Designing a minibinder against a Streptomyces antibiotic biosynthesis monooxygenase family protein

The site on this target mixes nonpolar side chains with acidic ones and exposed backbone, spread over helices, strands and loops. A binder has to cover the greasy patches without stripping water from polar groups for which it offers no partner. The target is an antibiotic biosynthesis monooxygenase family protein from an unclassified Streptomyces, and the starting design is a 71-residue minibinder with two helices and two strands. The structures and binding effects described here, however plausible, are computed predictions and not measurements.

Target sequence: MIELADVDETSPYPKQLLEETGPVVLVNTIVAPDGKVAEVLAAWTQDSVYFKRQPGFISAQMHKGVGSSRALMNIAVWESAGHLHAALTSPEFAGAAERYPDGTVAHPHLYERLAVQGVCVG

Starting design: RRSRLTEEEMDAFLEVYQYIQRNRGRNTPAIRREIRRLVRRIRRLLRRSGSPYRVELYKSKNGFLIQQFPA

Backbone model:
Amino acid sequence: MIELADVDETSPYPKQLLEETGPVVLVNTIVAPDGKVAEVLAAWTQDSVYFKRQPGFISAQMHKGVGSSRALMNIAVWESAGHLHAALTSPEFAGAAERYPDGTVAHPHLYERLAVQGVCVG
Amino acid sequence: RRSRLTEEEMDAFLEVYQYIQRNRGRNTPAIRREIRRLVRRIRRLLRRSGSPYRVELYKSKNGFLIQQFPA
């Protein structure tokens, strides 16, 4: 089963999901148990098939940690935190966490694109 | 009907959510007892308020996950 850990304890992920927002970027780093990266990726792939059909889904890109890393990192874009919250709380998504091997830890956090003058666009 | 958790309900949910994180990878009788206590508290608050949400606790050999769903 997948477990959760906050990136920022002062802004817990469940609280972020309830904010009124525009488009959000979900960055979710998923650390697999030793020898289980392929199994974690398979579970995520099944979740992604479900998420692609949900209202407000825009895109997702999975990344593999360099070298022998046990980390995978998904960057997903949603129309709002509310859309992602609805997808996560649907009865159709119930039990998804149990598809992941025991000891899998995810570090999800929501972000908004930020424009910094002369550096990056929003 | 409300579409959101109240502040008290969210605080109670976060208490169990954060307790699980602090004890990640551990599954002792004392940890299980405390998680059950915290889950009973949030469930009681949700029932009393007629919340549109319920919570589910998932257990594995090495840990716990709490999630909210429509009631």

Each mutant is made from, and compared with, the current lead, which at first is the starting design. All substitutions are in the binder.

1. This mutant has phenylalanine in place of Arg4, a loop residue that hydrogen bonds to the backbone of target Leu18, and valine in place of Leu14, which lies in the first helix against target Pro12, Pro14 and Lys15. Calculations indicate that the pair is neutral toward complex formation, and neither is kept. Phe4 rests on target Leu18 and His85, while Val14 no longer reaches target Pro14. Binder Gln18 takes over from Tyr17 in bonding to target Asp6. Gains and losses may simply cancel.

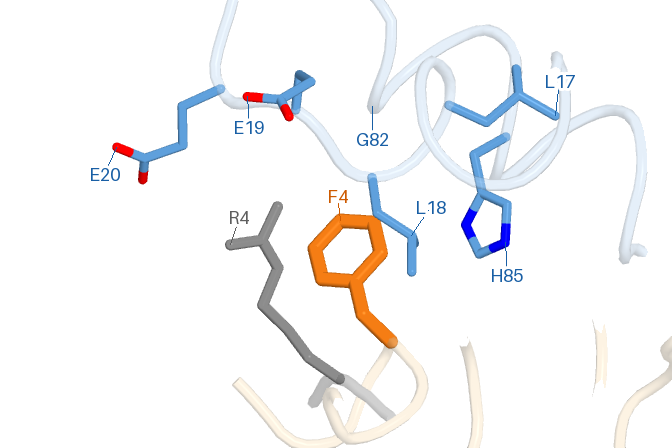
Phenylalanine (orange) in place of Arg4 (gray), with target residues including Leu18 and His85 in blue. The close-ups each come from a single predicted structure, whose polar contacts are dashed; the discussion ignores those that don't recur across predictions.

2. Phenylalanine goes in place of Met10, a first-helix residue that touches target Leu18. Binding rises, according to the model, and this mutant becomes the current lead. The ring keeps that contact and adds target Pro14 and Lys15, probably covering their nonpolar surfaces better than a flexible methionine does. Other contacts rearrange too, with binder Gln21 and Tyr58 gaining hydrogen bonds to the backbone of target Leu4 and Gly95, respectively.

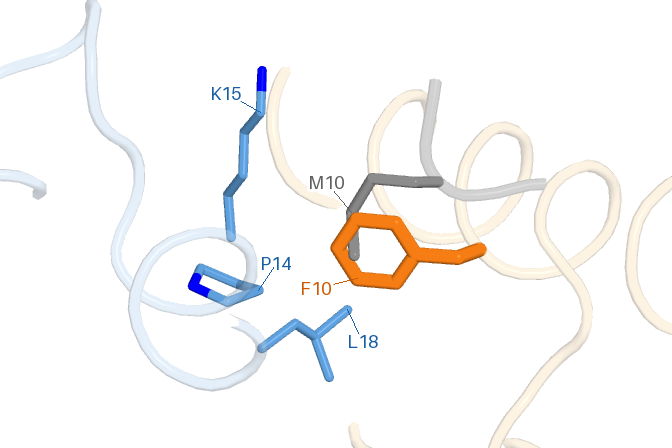
Phenylalanine in place of Met10, with target Pro14, Lys15 and Leu18.

3. Leucine goes in place of Gln68, on the second strand, which in the current lead lies against target Thr89. Predicted affinity probably sinks below that of the lead, so glutamine stays. Leu68 only grazes the threonine, and the two backbone hydrogen bonds that arrived with Phe10 disappear. An unbranched, polar side chain may fit better beside this hydroxyl-bearing residue.

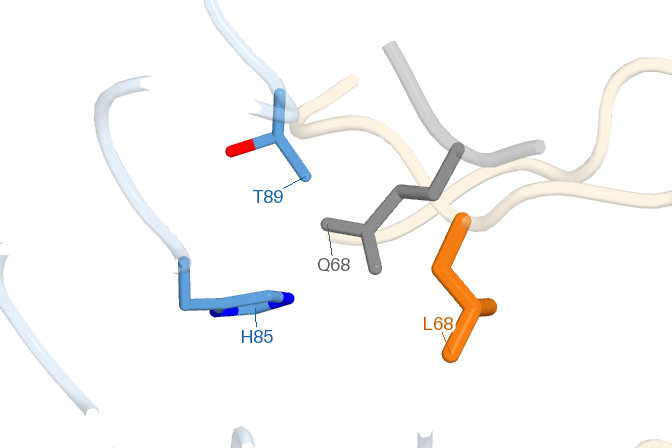
Leucine in place of Gln68, with target His85 and Thr89.

4. Here methionine stands in place of Arg1, at the binder's amino terminus, which has no lasting contact with the target. Should it be adopted, the target is expected to be held about equally tightly, and the lead is unchanged. Methionine finds no partner either, which may explain the indifference, although binder Gln21 picks up a contact with target Asp6.

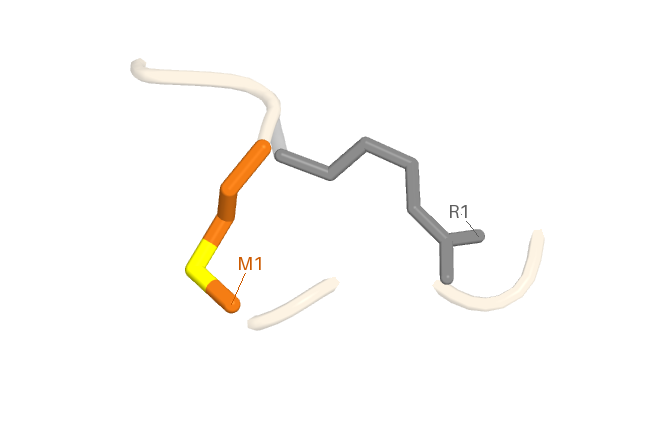
Methionine in place of Arg1, with no target residue near enough to draw.

5. This mutant puts glutamine in place of Arg24, a loop residue touching target Ala5 and Val105, and tryptophan in place of Phe69, which meets target Thr89 and Ala94 from the second strand. Assuming the binder acquires both, the complex is predicted to be far less stable, and both are dropped. The model cannot place the binder reliably, so new contacts are unknown. The larger ring may crowd the target, or the arginine's reach and charge may be missed, but the two effects cannot be separated.

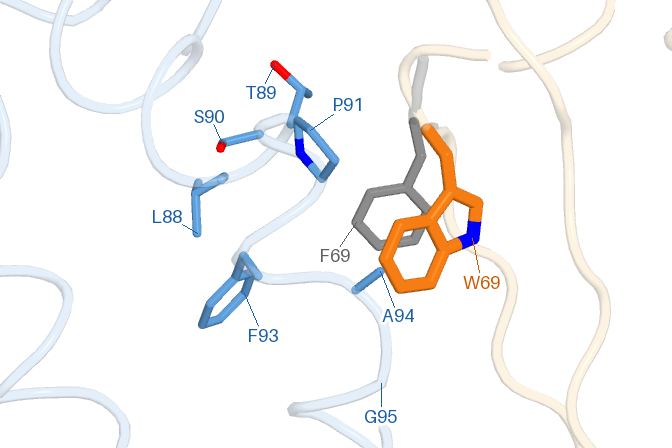
Tryptophan in place of Phe69, with the mutant laid onto the earlier design's pose beside target Thr89, Phe93 and Ala94.

6. Histidine goes in place of Tyr17 and arginine in place of Tyr58. Tyr17, in the first helix, hydrogen bonds to target Asp6 and touches Pro14. Tyr58, on the first strand, lies across target Met1, Gly95 and Glu98 and bonds to the glycine's backbone. Calculations indicate that the pair strongly disfavors complex formation, so both tyrosines stay. No dependable binding arrangement emerges. Each tyrosine combines ring packing with a hydrogen bond, and losing either could be responsible.

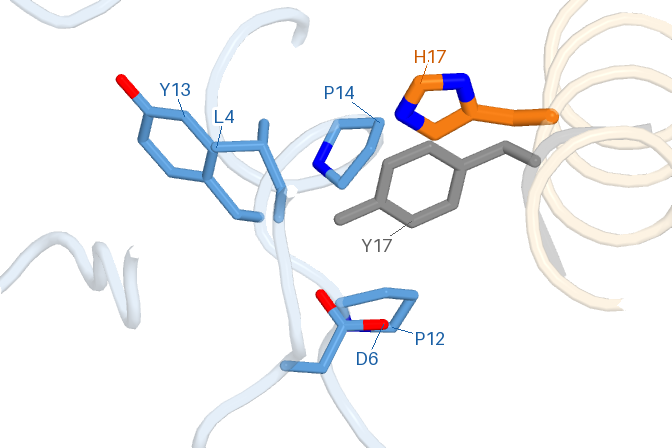
Histidine in place of Tyr17, with target residues including Leu4, Asp6 and Pro14.

7. Leucine is tried in place of Ile20, a first-helix residue with no persistent target contact. Binding drops sharply, according to the model, and isoleucine is retained. The binder's position becomes uncertain, and direct contacts offer no explanation. One possibility is that isoleucine's particular branching supports the binder's own fold.

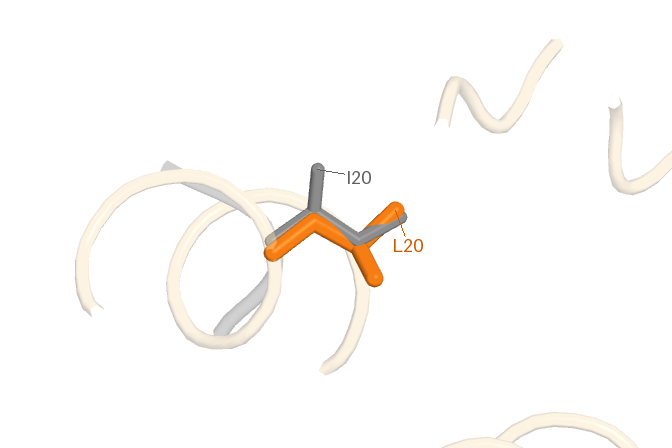
Leucine in place of Ile20, with no target residue close enough to show.

8. The same exchange is made in the second helix, with leucine in place of Ile42, which also lacks a lasting target contact. Predicted affinity probably rises above that of the current lead, and Leu42 is carried forward. It does not engage the target either, so the contacts leave the gain unexplained. Leucine generally suits helices better than isoleucine, but position 20 shows that this is no reliable rule here.

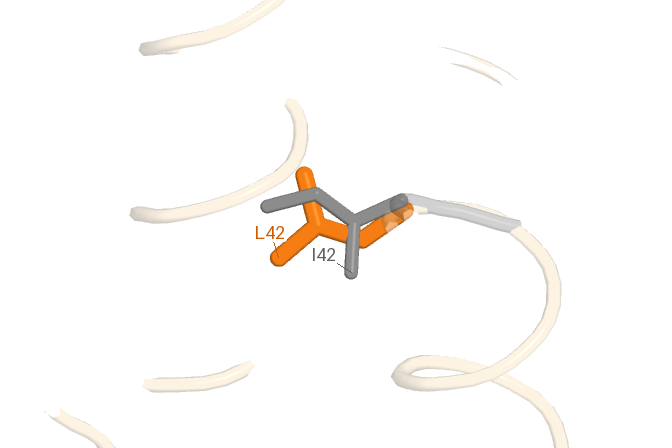
Leucine in place of Ile42, with no target residue within drawing range.

9. This mutant has glycine in place of Ser51, a loop residue without a regular target partner, and leucine in place of Pro70, which touches target Pro91 from the second strand. Should both be adopted, the target is expected to be held more tightly, and they join the lead. Leu70 keeps the proline contact and forms a backbone-to-backbone hydrogen bond with target Thr89, while Gly51 stays out of contact. Replacing proline supplies a backbone NH, a plausible source of the gain, though neither substitution is tested alone.

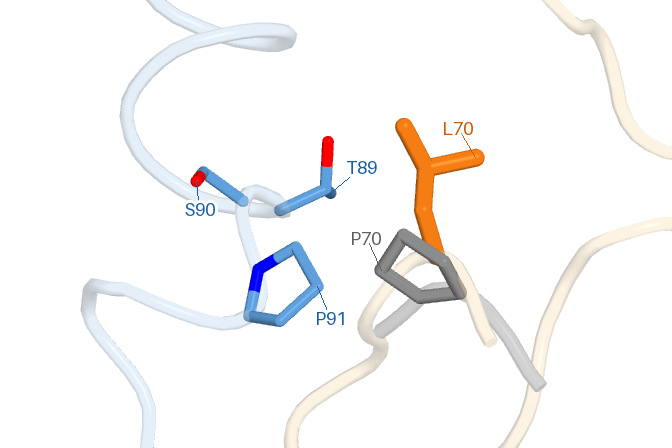
Leucine in place of Pro70, with target Thr89, Ser90 and Pro91.

10. Isoleucine goes in place of Tyr58, which still spans target Met1, Gly95 and Glu98, and glutamine in place of Leu65, which sits on the second strand against target Met1 and Leu4. Assuming the binder acquires both, the modelled complex is far less stable, and neither is kept. Ile58 loses the packing and hydrogen bond at target Gly95. Gln65 keeps leucine's partners and adds a bond to the backbone of target Ile2. That bond apparently cannot offset the missing tyrosine, a polar amide on a greasy patch, or both.

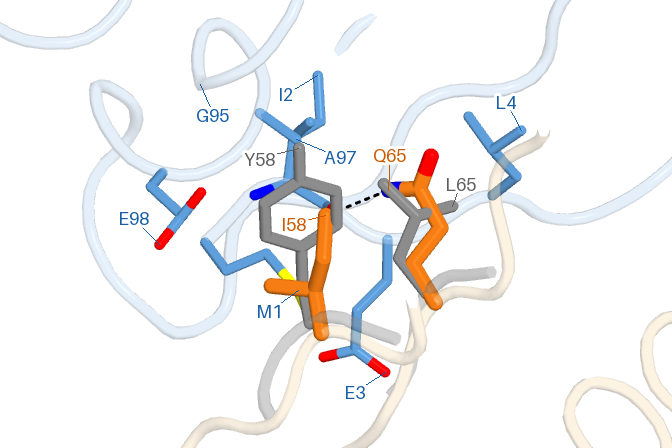
Glutamine in place of Leu65 and isoleucine in place of Tyr58, with target residues including Met1, Ile2, Leu4, Gly95 and Glu98.

11. Leucine goes in place of Phe13, whose ring reaches from the first helix to target Pro14. Calculations indicate that this strongly disfavors complex formation, so phenylalanine stays. Leu13 holds no steady contact, the binder shifts on the target, and binder Asn62 parts from target Gly103. Aromatic rings pack well against proline, and this pairing probably helps set the binder's position.

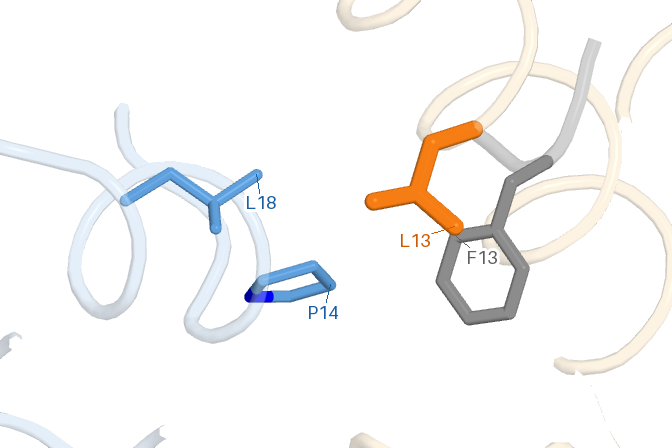
Leucine in place of Phe13, with target Pro14 and Leu18.

12. Isoleucine is tried in place of Ser3, in the amino-terminal loop, where serine has no stable target contact. Modelled binding drops steeply, and the substitution is discarded. Ile3 does not engage the target either. Binder Asn62 and Phe69 lose touch with target Gly103 and Phe93, while binder Tyr17 and Leu70 gain packing on target Leu4 and Thr89. These indirect changes do not clearly account for so large a loss.

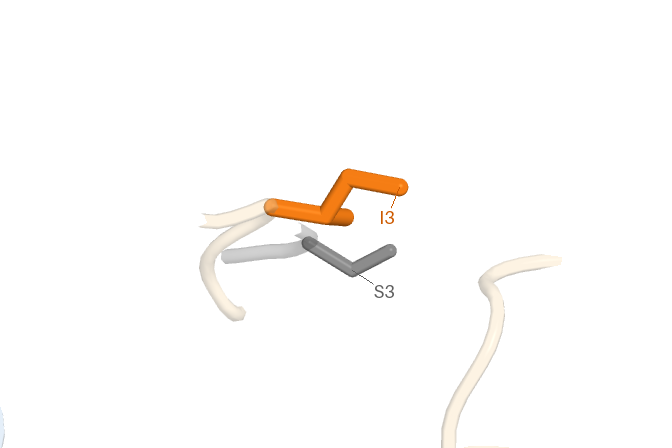
Isoleucine in place of Ser3, with no target residue near enough to draw.

13. Proline goes in place of Phe64, a second-strand residue that only brushes target Met1 and Glu3. Predicted affinity probably sinks far below that of the current lead, which stands. Pro64 has no lasting contact, and on the other strand binder Tyr58 lets go of target Gly95 and binder Ser60 of target Met1, although some packing appears elsewhere. With its constrained backbone and missing NH, proline likely distorts the strands that present these residues.

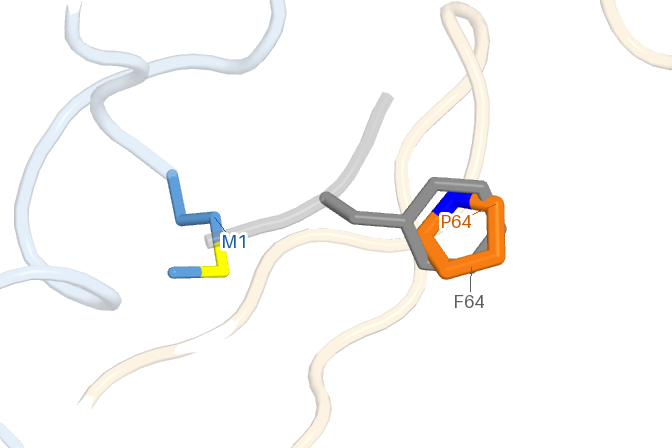
Proline in place of Phe64, with target Met1.

14. This mutant carries threonine in place of Arg2, a loop residue with no consistent target partner, and methionine in place of Lys59, which grazes target Met1 from the first strand. Should the pair be adopted, the target is predicted to be held about as tightly as before, and neither is taken up. Thr2 remains unengaged and Met59 makes the same glancing contact, suggesting that neither positive charge matters much.

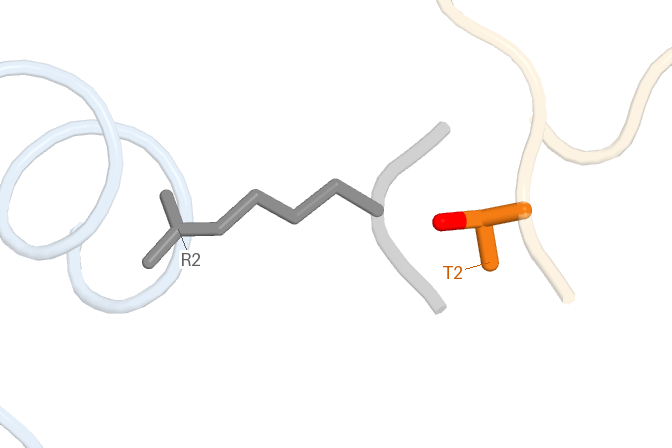
Threonine in place of Arg2, with the old binder laid onto the new pose and no target residue close enough to draw.

15. Tyrosine now goes in place of Arg2, the same unpartnered loop residue. Assuming the binder acquires it, the complex is computed to be about as stable as before, so arginine stays. The ring just reaches target His85, probably too lightly to bury useful surface.

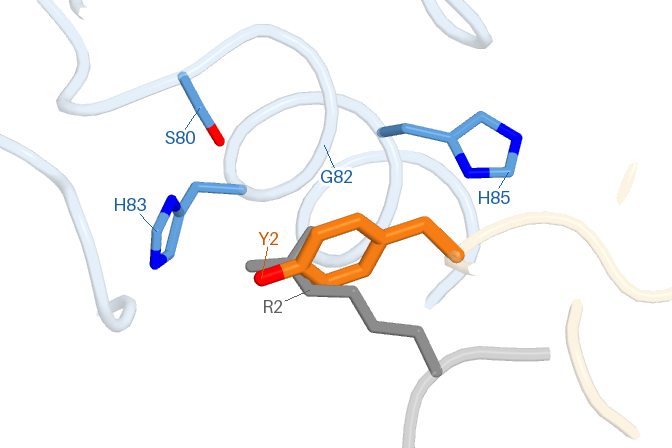
Tyrosine in place of Arg2, with target Ser80, Gly82, His83 and His85.

16. Phenylalanine goes in place of Leu65, the strand residue resting on target Met1 and Leu4. Calculations indicate that it disfavors complex formation, and leucine is kept. The ring retains both partners and adds target Ile2 and Ala97, and new hydrogen bonds form elsewhere. However, binder Tyr58, Asn62 and Phe69 lose contact with target Met1, Gly103 and Phe93, respectively. The extra bulk seems to win local packing at the expense of the surrounding fit.

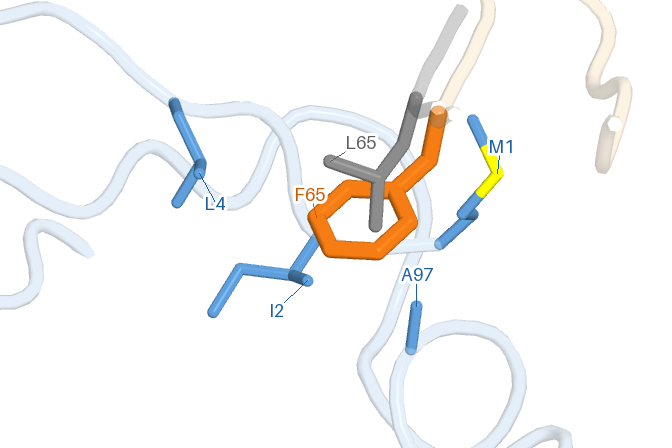
Phenylalanine in place of Leu65, with target Met1, Ile2, Leu4 and Ala97.

17. Glycine is tried in place of Pro52, a loop residue lacking steady target contact, along with glutamine in place of Lys59, which lightly touches target Met1. Binding rises, according to the model, and both enter the lead. Neither position changes its contacts, but binder Ser60 now also meets target Asp102. A more flexible loop or the altered neighbor of Ser60 might let the first strand settle better, and the credit cannot be assigned to either.

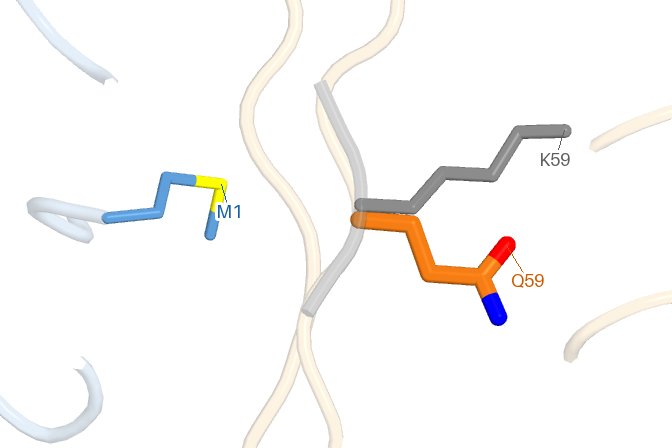
Glutamine in place of Lys59, with target Met1.

18. This mutant has proline in place of Ser60, which touches target Met1 and Asp102 from the first strand, and aspartate in place of Leu65, which covers target Met1 and Leu4. Its predicted affinity probably falls far below that of the current lead, and both are rejected. No trustworthy placement of the binder results. Proline could disrupt the strand, and aspartate would bring negative charge to a nonpolar patch with acidic neighbors, so either might suffice.

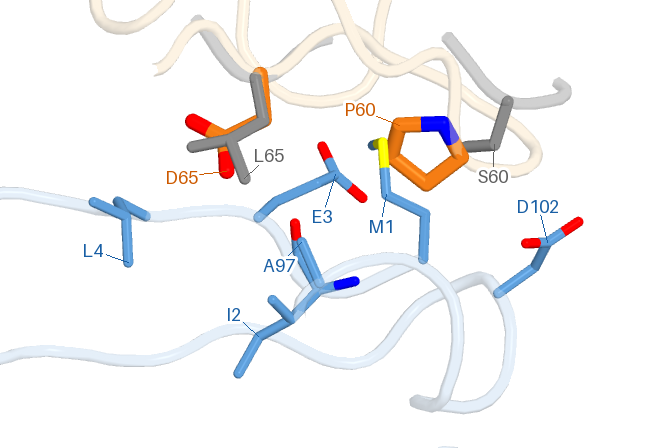
Aspartate in place of Leu65 and proline in place of Ser60, with the mutant laid onto the earlier design's pose beside target Met1, Glu3, Leu4 and Asp102.

19. Methionine goes in place of Phe69, whose ring on the second strand now lies against target Thr89, Phe93 and Ala94. Should it be adopted, the target is expected to be held more weakly, so phenylalanine remains. Met69 keeps target Thr89 and Ala94 but loses Phe93, and binder Leu70 comes away from target Pro91. A rigid ring probably fills this space better than a flexible chain.

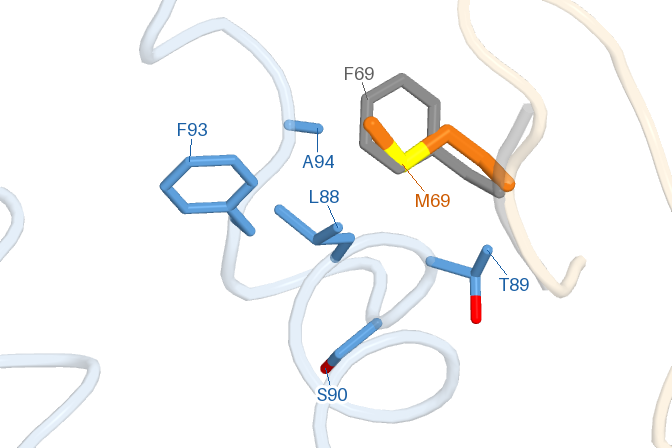
Methionine in place of Phe69, with target residues including Thr89, Phe93 and Ala94.

The best design overall is mutant 17, which is predicted to bind far better than the starting design. It carries phenylalanine in place of Met10, leucine in place of both Ile42 and Pro70, glycine in place of both Ser51 and Pro52, and glutamine in place of Lys59.

Final design: RRSRLTEEEFDAFLEVYQYIQRNRGRNTPAIRREIRRLVRRLRRLLRRSGGGYRVELYQSKNGFLIQQFLA

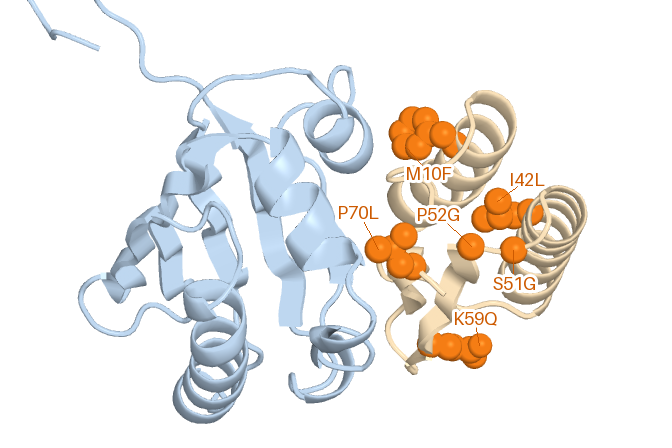
The whole final complex, with the target in pale blue, the binder in pale orange and the side chains that differ from the start as orange spheres.

On the binder's first helix, the predictions favor aromatic rings facing target Pro14. Phenylalanine outperforms methionine at position 10 and leucine at position 13, each in a single substitution. Farther along, the target offers polar partners: binder Tyr17 hydrogen bonds to target Asp6, and binder Gln21 to the backbone of target Leu4 and Asp6.

On the strands, the predictions favor a medium-sized nonpolar side chain, leucine, at position 65 against target Met1 and Leu4, and phenylalanine at position 69 against target Thr89, Phe93 and Ala94. Glutamine is preferred to leucine at position 68. Tyrosine at position 58, bonding to target Gly95, and a residue at position 70 whose backbone can bond to target Thr89 also appear favored, though the evidence for both comes from paired substitutions.

The predictions argue against introducing proline into the strands and against added bulk at position 65, and less certainly against polar or charged residues there. Positions 1 and 2 tolerate the substitutions tried, but lack of target contact does not make a position safe to change: the predictions favor serine over isoleucine at position 3, isoleucine over leucine at position 20, and leucine over isoleucine at position 42.